Q: An asparagine in a loop of the target, a PqqD family protein from unclassified Acidobacteriota, lies right against this nanobody's CDR3.

The target: MSAPAPVFWQKNPALAWREIDGETIIISPNDSVMHELNDTGSFLWKNIDGRKSAAELAELLVENYEVTPDIALSDTQALLEEMASRKLLVTVPATLGVSP

The starting nanobody: QVQLVESGGGLVQAGGSLRLSCAASGLTDSIRSTAWFRRAPGKEREFVAAISFIGGGTYYADSVKGRFTISRDHAKNTVSLQMNSLRPEDTAVYYCAARVKGSLYKEYPESLYDYWGQGTRVTVSA

Predicted starting complex, target first:
Amino acid sequence: MSAPAPVFWQKNPALAWREIDGETIIISPNDSVMHELNDTGSFLWKNIDGRKSAAELAELLVENYEVTPDIALSDTQALLEEMASRKLLVTVPATLGVSP
Amino acid sequence: QVQLVESGGGLVQAGGSLRLSCAASGLTDSIRSTAWFRRAPGKEREFVAAISFIGGGTYYADSVKGRFTISRDHAKNTVSLQMNSLRPEDTAVYYCAARVKGSLYKEYPESLYDYWGQGTRVTVSA
């Protein structure tokens, strides 16, 4: 039994978004719904580039803030899934993820 | 487990200042954000201010913007609320609250906060 390939997270390329003073505002492509992210959401958004798994994004939280690795991973997974359910993100298989 | 203890409440005249402190102990590494809520006599508890431990963002209710400042002292595991230009309508019991779950948006419902202090009373006299 092999472990599943890690999933990379990528911003939905159809979105319009801006970063203002470290905070992110996103306009959803579905209905122009505005997403005003808090600092945690904005930090994750800033670091999502199509080349990072949830585990790698969680490591960035641990490196930058006082949070345990287990909690960082749990929160990152939940927030990424929430972003994906709102169509802010798409996933690509990690075995396919290579830069341009 | 996280324990929160507020201090710094008291009686002050309108226009005065107070500084509230919230000391955290226990599993403090789990805290994602600390916030202040307040309950005035006969009213529901309302959001006052929050600080995120990731990114250091600060957020304020419109009624206190420009008068209150929330800050964090990492070394002491404390979050403070500096309250300036106090008004009689700021009279309330102030509660410190901590959340240990991440959230995505700029919203601060009480239900996101897992641990609460006992409250400290602030009375602002005319």

How do they meet?

A: That asparagine is Asn38. The binder's CDR3 runs along it and target Glu36, pairing backbone to backbone. CDR2 rests near target Thr40, and CDR1 reaches Asp75 on a target helix. All structures and binding effects here are computed rather than measured, and may be mistaken.

Q: What does L104R in CDR3 do?

A: It ranks far worse than the start, which remains the baseline. Leu104 lies against target Leu37, Glu82 and Met83 and shares a backbone hydrogen bond with Asn38. The arginine variant has no reliable pose, so it is only an inference that a long, charged side chain fits this largely nonpolar patch badly.

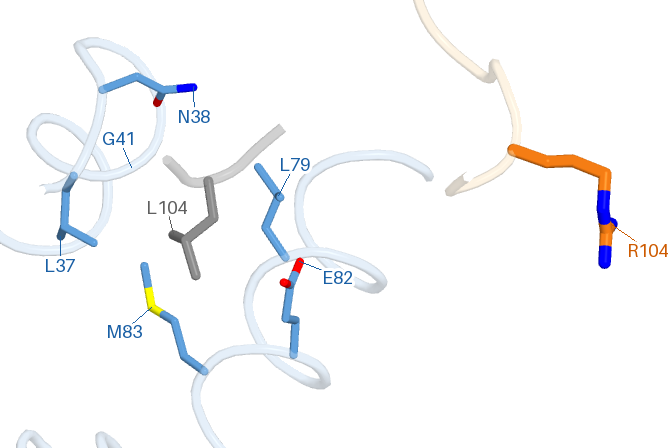
L104R laid onto the earlier pose, with the old side chain gray, the new one orange, and target residues including Leu37, Glu82 and Met83 blue. Only one of the repeated predictions is pictured each time, with dashes for its possible hydrogen bonds; the text goes by what most predictions agree on, which may be fewer bonds.

Q: And V100F, in the same loop?

A: Computed binding holds level, and valine stays. Either side chain only grazes target Asp75, so the larger ring seems to find little to grip.

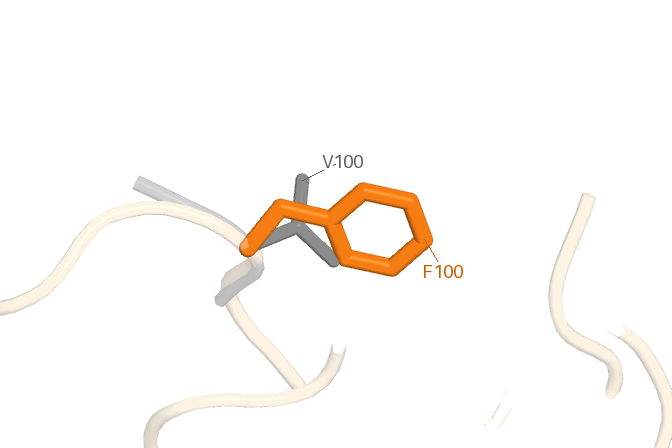
V100F, with the old binder laid onto the new pose and no target residue near enough to draw.

Q: What about removing a CDR3 hydroxyl with Y105F?

A: That comes out ahead in the prediction and becomes the baseline. Tyr105 hydrogen-bonds to target His35 and Arg86 while leaning on both and on Leu37. Phenylalanine gives up those bonds and a backbone bond to Asn38, but keeps the packing and extends it to Glu82 and Leu88. Nonpolar contact may be worth more here than a hydroxyl that must shed water to bind.

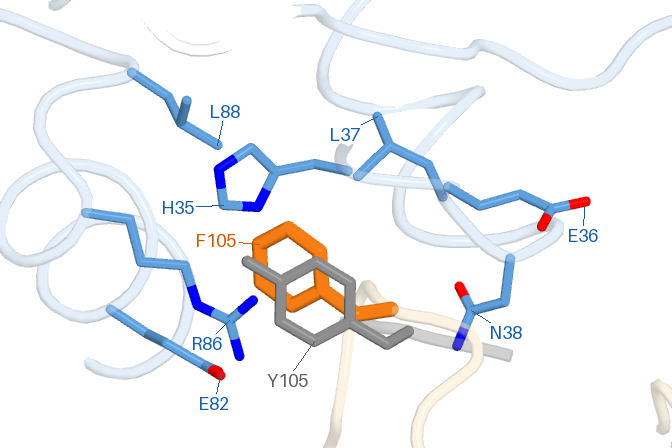
Y105F among target His35, Leu37, Glu82, Arg86 and Leu88.

Q: How does G102P fare?

A: Computed binding goes up, and the mutation joins Y105F in the baseline. In CDR3, Gly102 hardly reaches target Leu79 and Glu82, whereas proline settles against Asp75, Ala78 and Leu79 on the helix. Its ring supplies nonpolar surface and restricts the backbone, which plausibly lowers the cost of ordering the loop.

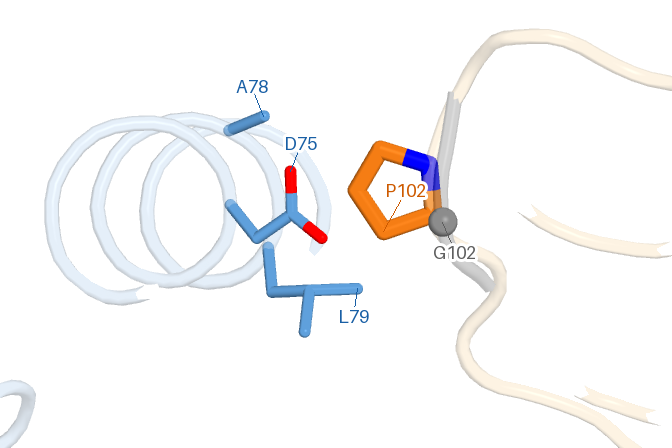
G102P beside target Asp75, Ala78 and Leu79.

Q: What happens with F105I?

A: The ranking is about the same, so Phe105 stays. Isoleucine keeps contact with target His35 but loses Leu37 and Arg86, while binder Tyr59 gains contact with target Asn38. The contacts don't clearly explain why that loss costs so little.

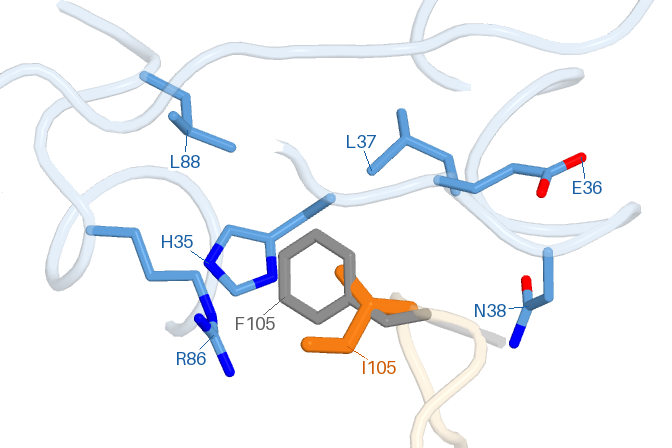
F105I with target His35, Leu37 and Arg86.

Q: Over in CDR1, what does R32Y do?

A: It falls far behind in the prediction. Arg32 lies against target Asp75 and forms a salt bridge with it, while tyrosine hydrogen-bonds to target Thr40 instead. A neutral bond there appears to be a poor substitute for the charge pair.

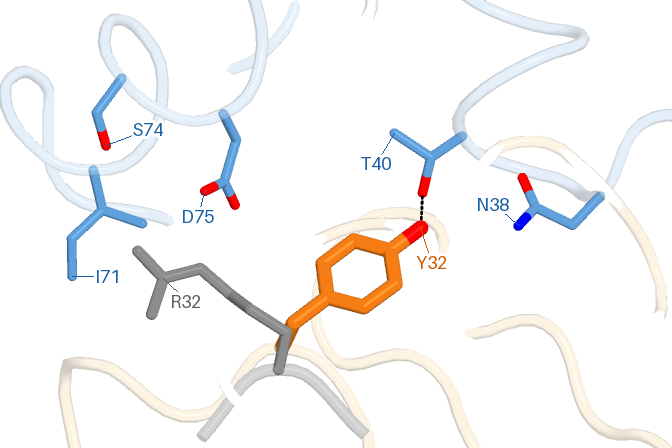
R32Y near target Thr40, Ile71 and Asp75.

Q: And I54Y in CDR2?

A: It ranks roughly level, and isoleucine is kept. Ile54 touches target Tyr65 and Val67. Tyrosine retains both, adds Thr40, Leu61 and Asp75, and hydrogen-bonds to that aspartate. The cost of burying polar groups may cancel the benefit of the wider contact.

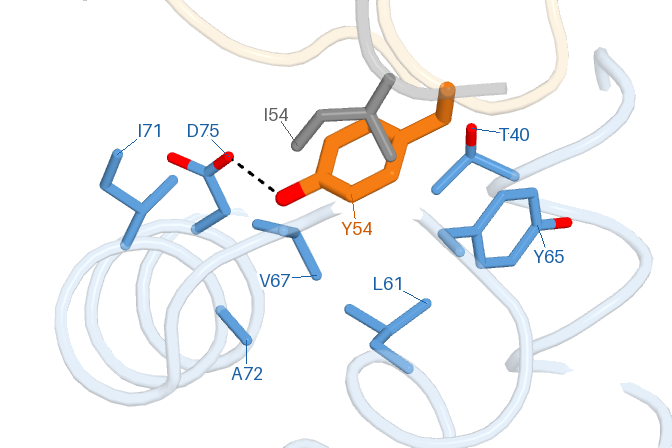
I54Y among target Thr40, Leu61, Tyr65, Val67 and Asp75.

Q: What about P102S?

A: Computed binding goes down. Serine hydrogen-bonds to target Asp75 and still meets Leu79, but lacks proline's packing against Asp75 and Ala78. Binder Ser103 and Glu107 also lose hydrogen bonds to target Asn38 and His35, respectively. A looser loop and a poorer fit to the helix could account for the drop.

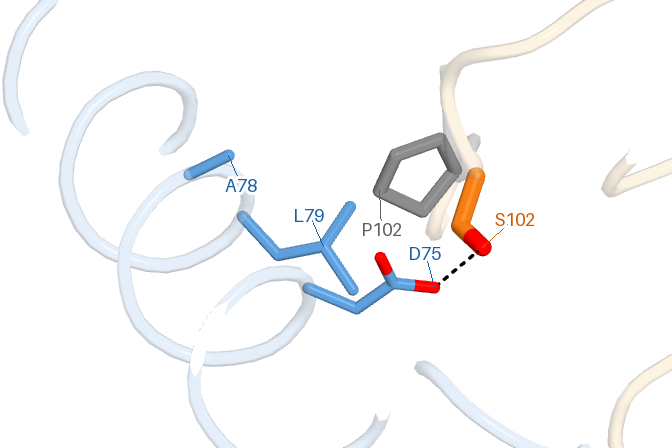
P102S facing target Asp75, Ala78 and Leu79.

Q: How does L104Q compare?

A: It is about even with the baseline, which keeps leucine. Glutamine preserves the backbone bond to target Asn38 and the contacts with Leu79 and Met83. It gives up Glu82 but hydrogen-bonds to the Leu79 backbone, so the patch seems to accept a neutral polar group that finds a partner.

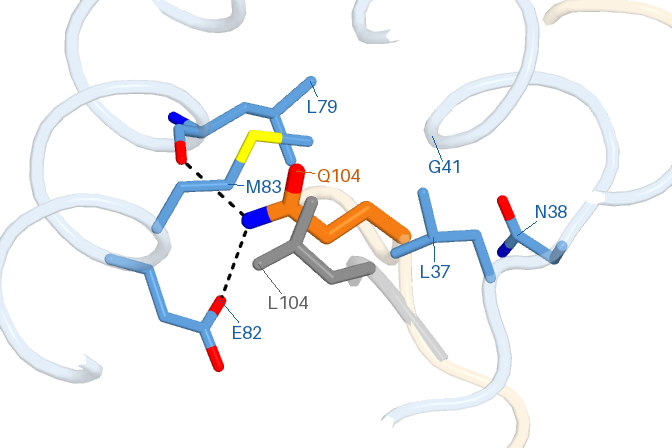
L104Q with target Asn38, Leu79, Glu82 and Met83.

Q: And P102T?

A: This variant ranks far worse. Like serine, threonine bonds to target Asp75 and touches Leu79 while losing Ala78. The contacts don't explain the larger penalty, though branching close to the backbone might suit this loop shape poorly.

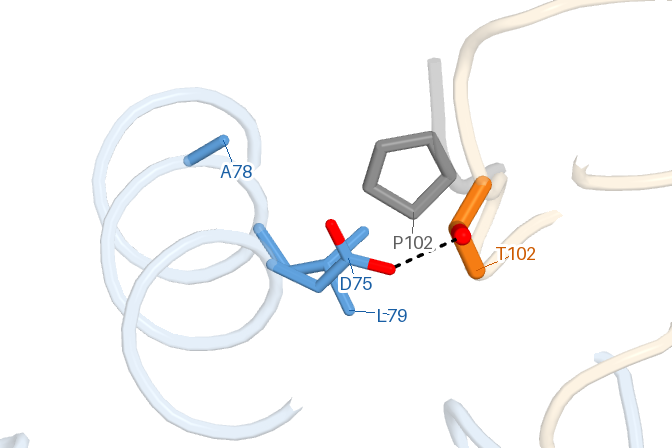
P102T next to target Asp75, Ala78 and Leu79.

Q: What does a positive charge do there, with P102K?

A: It comes out behind in the prediction. Lysine stretches along target Thr40, Asp75 and Leu79 and hydrogen-bonds to Thr40, yet forms no salt bridge with Asp75. That apparently fails to repay the loss of proline's rigidity and its contact with Ala78.

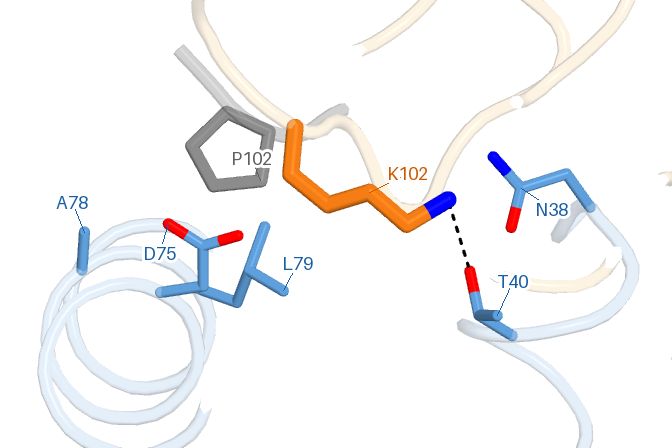
P102K with target Thr40, Asp75, Ala78 and Leu79.

Q: What about L104Y?

A: Computed binding is little changed, so leucine remains. Tyrosine leaves target Glu82 and Met83 for Thr40, Gly41, Leu44 and Asp75, keeping Leu79 and the backbone bond to Asn38. There seems to be room for a large ring pointing another way, which suggests that size alone is not arginine's problem here.

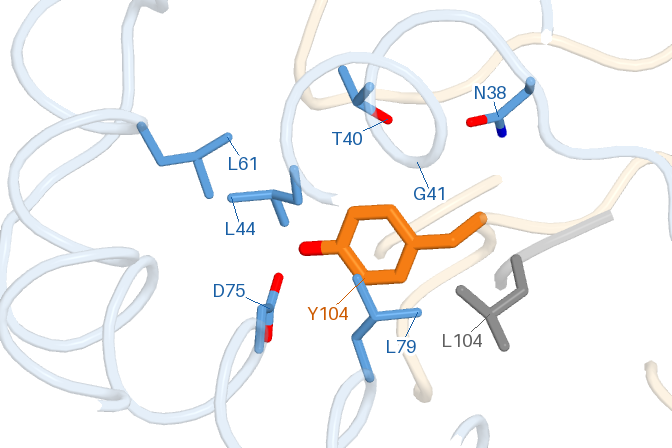
L104Y among target Thr40, Gly41, Leu44, Asp75 and Leu79.

Q: And an aromatic ring through P102F?

A: Computed binding drops sharply. Phenylalanine reaches target Thr40 and Leu79 but loses proline's contacts with Asp75 and Ala78. Being nonpolar does not seem enough at this position, where proline's compact, constrained shape probably matters.

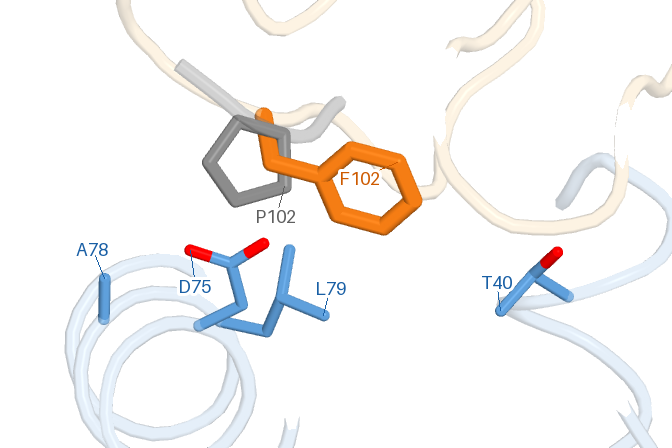
P102F beside target Thr40, Asp75, Ala78 and Leu79.

Q: How does L104T do?

A: It roughly ties with the baseline and is not carried forward. Threonine keeps the backbone bond to target Asn38, touches Gly41 and Met83, and trades leucine's packing against Leu79 and Glu82 for hydrogen bonds. Every tolerated replacement here retains that Asn38 bond, which may count for more than the exact side chain.

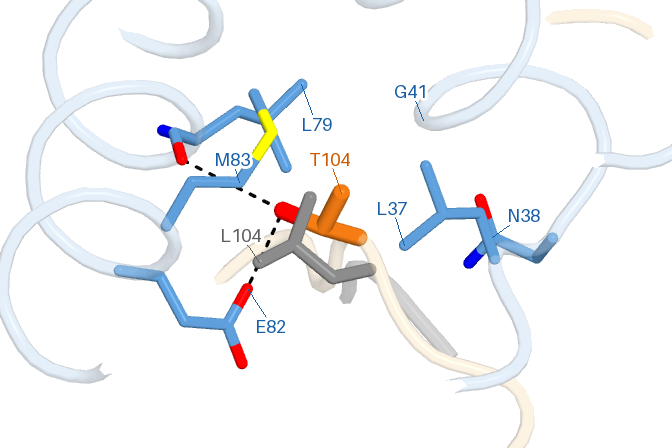
L104T with target Asn38, Gly41, Leu79, Glu82 and Met83.

Q: What does R32Q give?

A: A far worse rank. Glutamine still reaches target Asp75, but with a neutral hydrogen bond in place of arginine's salt bridge and packing. As with tyrosine, the missing charge is the likely cause.

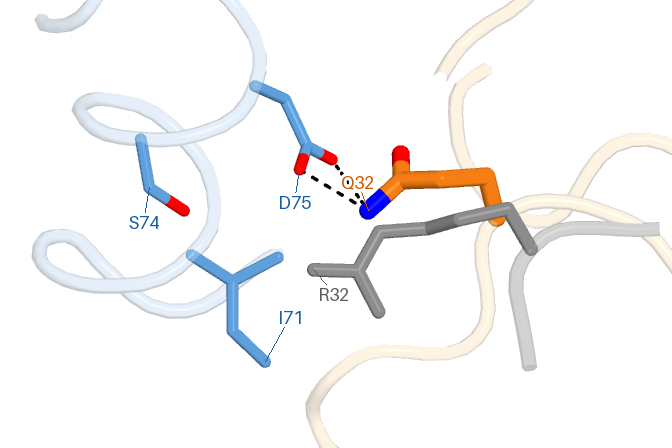
R32Q near target Ile71, Ser74 and Asp75.

Q: And the shorter amide, R32N?

A: It ranks worse than the baseline, though by less than glutamine. Asparagine also replaces the salt bridge with a hydrogen bond to target Asp75. Binder Ile54 gains contact with that aspartate, which might soften the loss.

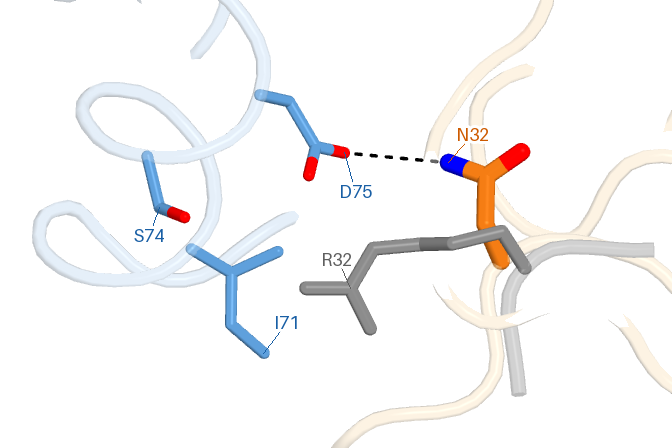
R32N alongside target Ile71, Ser74 and Asp75.

Q: What about S103L in CDR3?

A: It comes out ahead in the prediction and enters the baseline. Leucine loses serine's side-chain hydrogen bond to target Asn38 but keeps the backbone one. Elsewhere, binder Ile54 shifts from target Tyr65 to Leu61, and binder Arg32 loses its packing against Asp75 while keeping the salt bridge. Leucine itself gains no contact, so the improvement has no clear structural explanation.

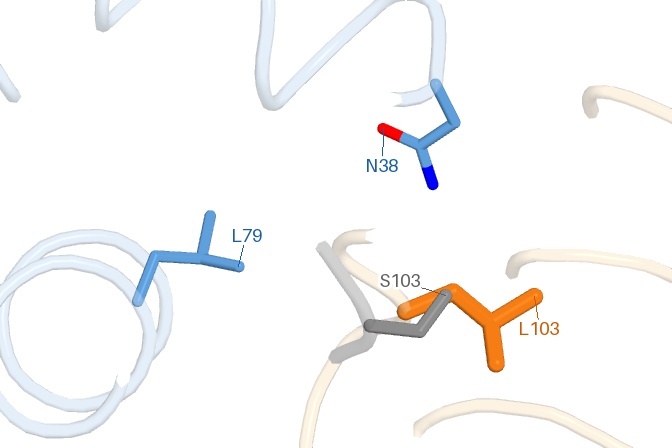
S103L with target Asn38 and Leu79.

Q: Which design ranks best overall?

A: The one carrying G102P+S103L+Y105F. It ranks far better than the start, and its interface is predicted with confidence.

Its sequence: QVQLVESGGGLVQAGGSLRLSCAASGLTDSIRSTAWFRRAPGKEREFVAAISFIGGGTYYADSVKGRFTISRDHAKNTVSLQMNSLRPEDTAVYYCAARVKPLLFKEYPESLYDYWGQGTRVTVSA

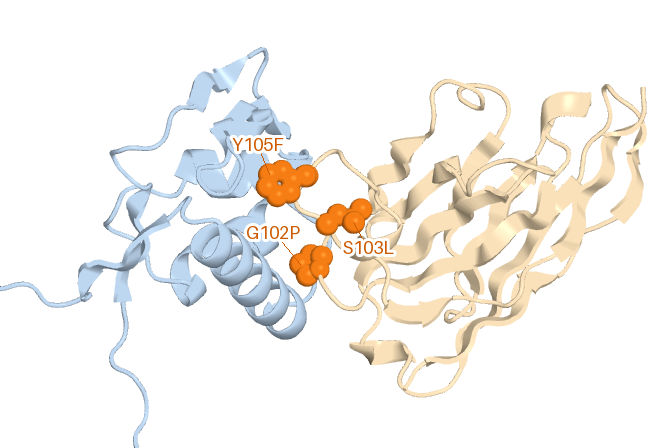
The whole final complex, with the target pale blue, the binder pale orange and the side chains of G102P+S103L+Y105F as orange spheres.

Q: So what does this target want from a binder?

A: The predictions favor a CDR3 whose backbone pairs with target Glu36 and Asn38, through binder Leu103, Leu104 and Lys106. They favor proline at binder position 102, against the helix, and leucine over serine at 103. At 105 they prefer a nonpolar side chain by target His35, with phenylalanine ahead of tyrosine and isoleucine about level with phenylalanine. Position 104 accepts varied neutral side chains, and position 54 takes isoleucine or tyrosine.

Around that core, positive binder residues meet target acids: Arg32 with Asp75, Arg99 with Glu82 and Lys106 with Glu23, although only Arg32 is varied here. The predictions argue against removing that charge, putting arginine at 104, or exchanging Pro102 for serine, threonine, lysine or phenylalanine, even when the replacement offers a new hydrogen bond.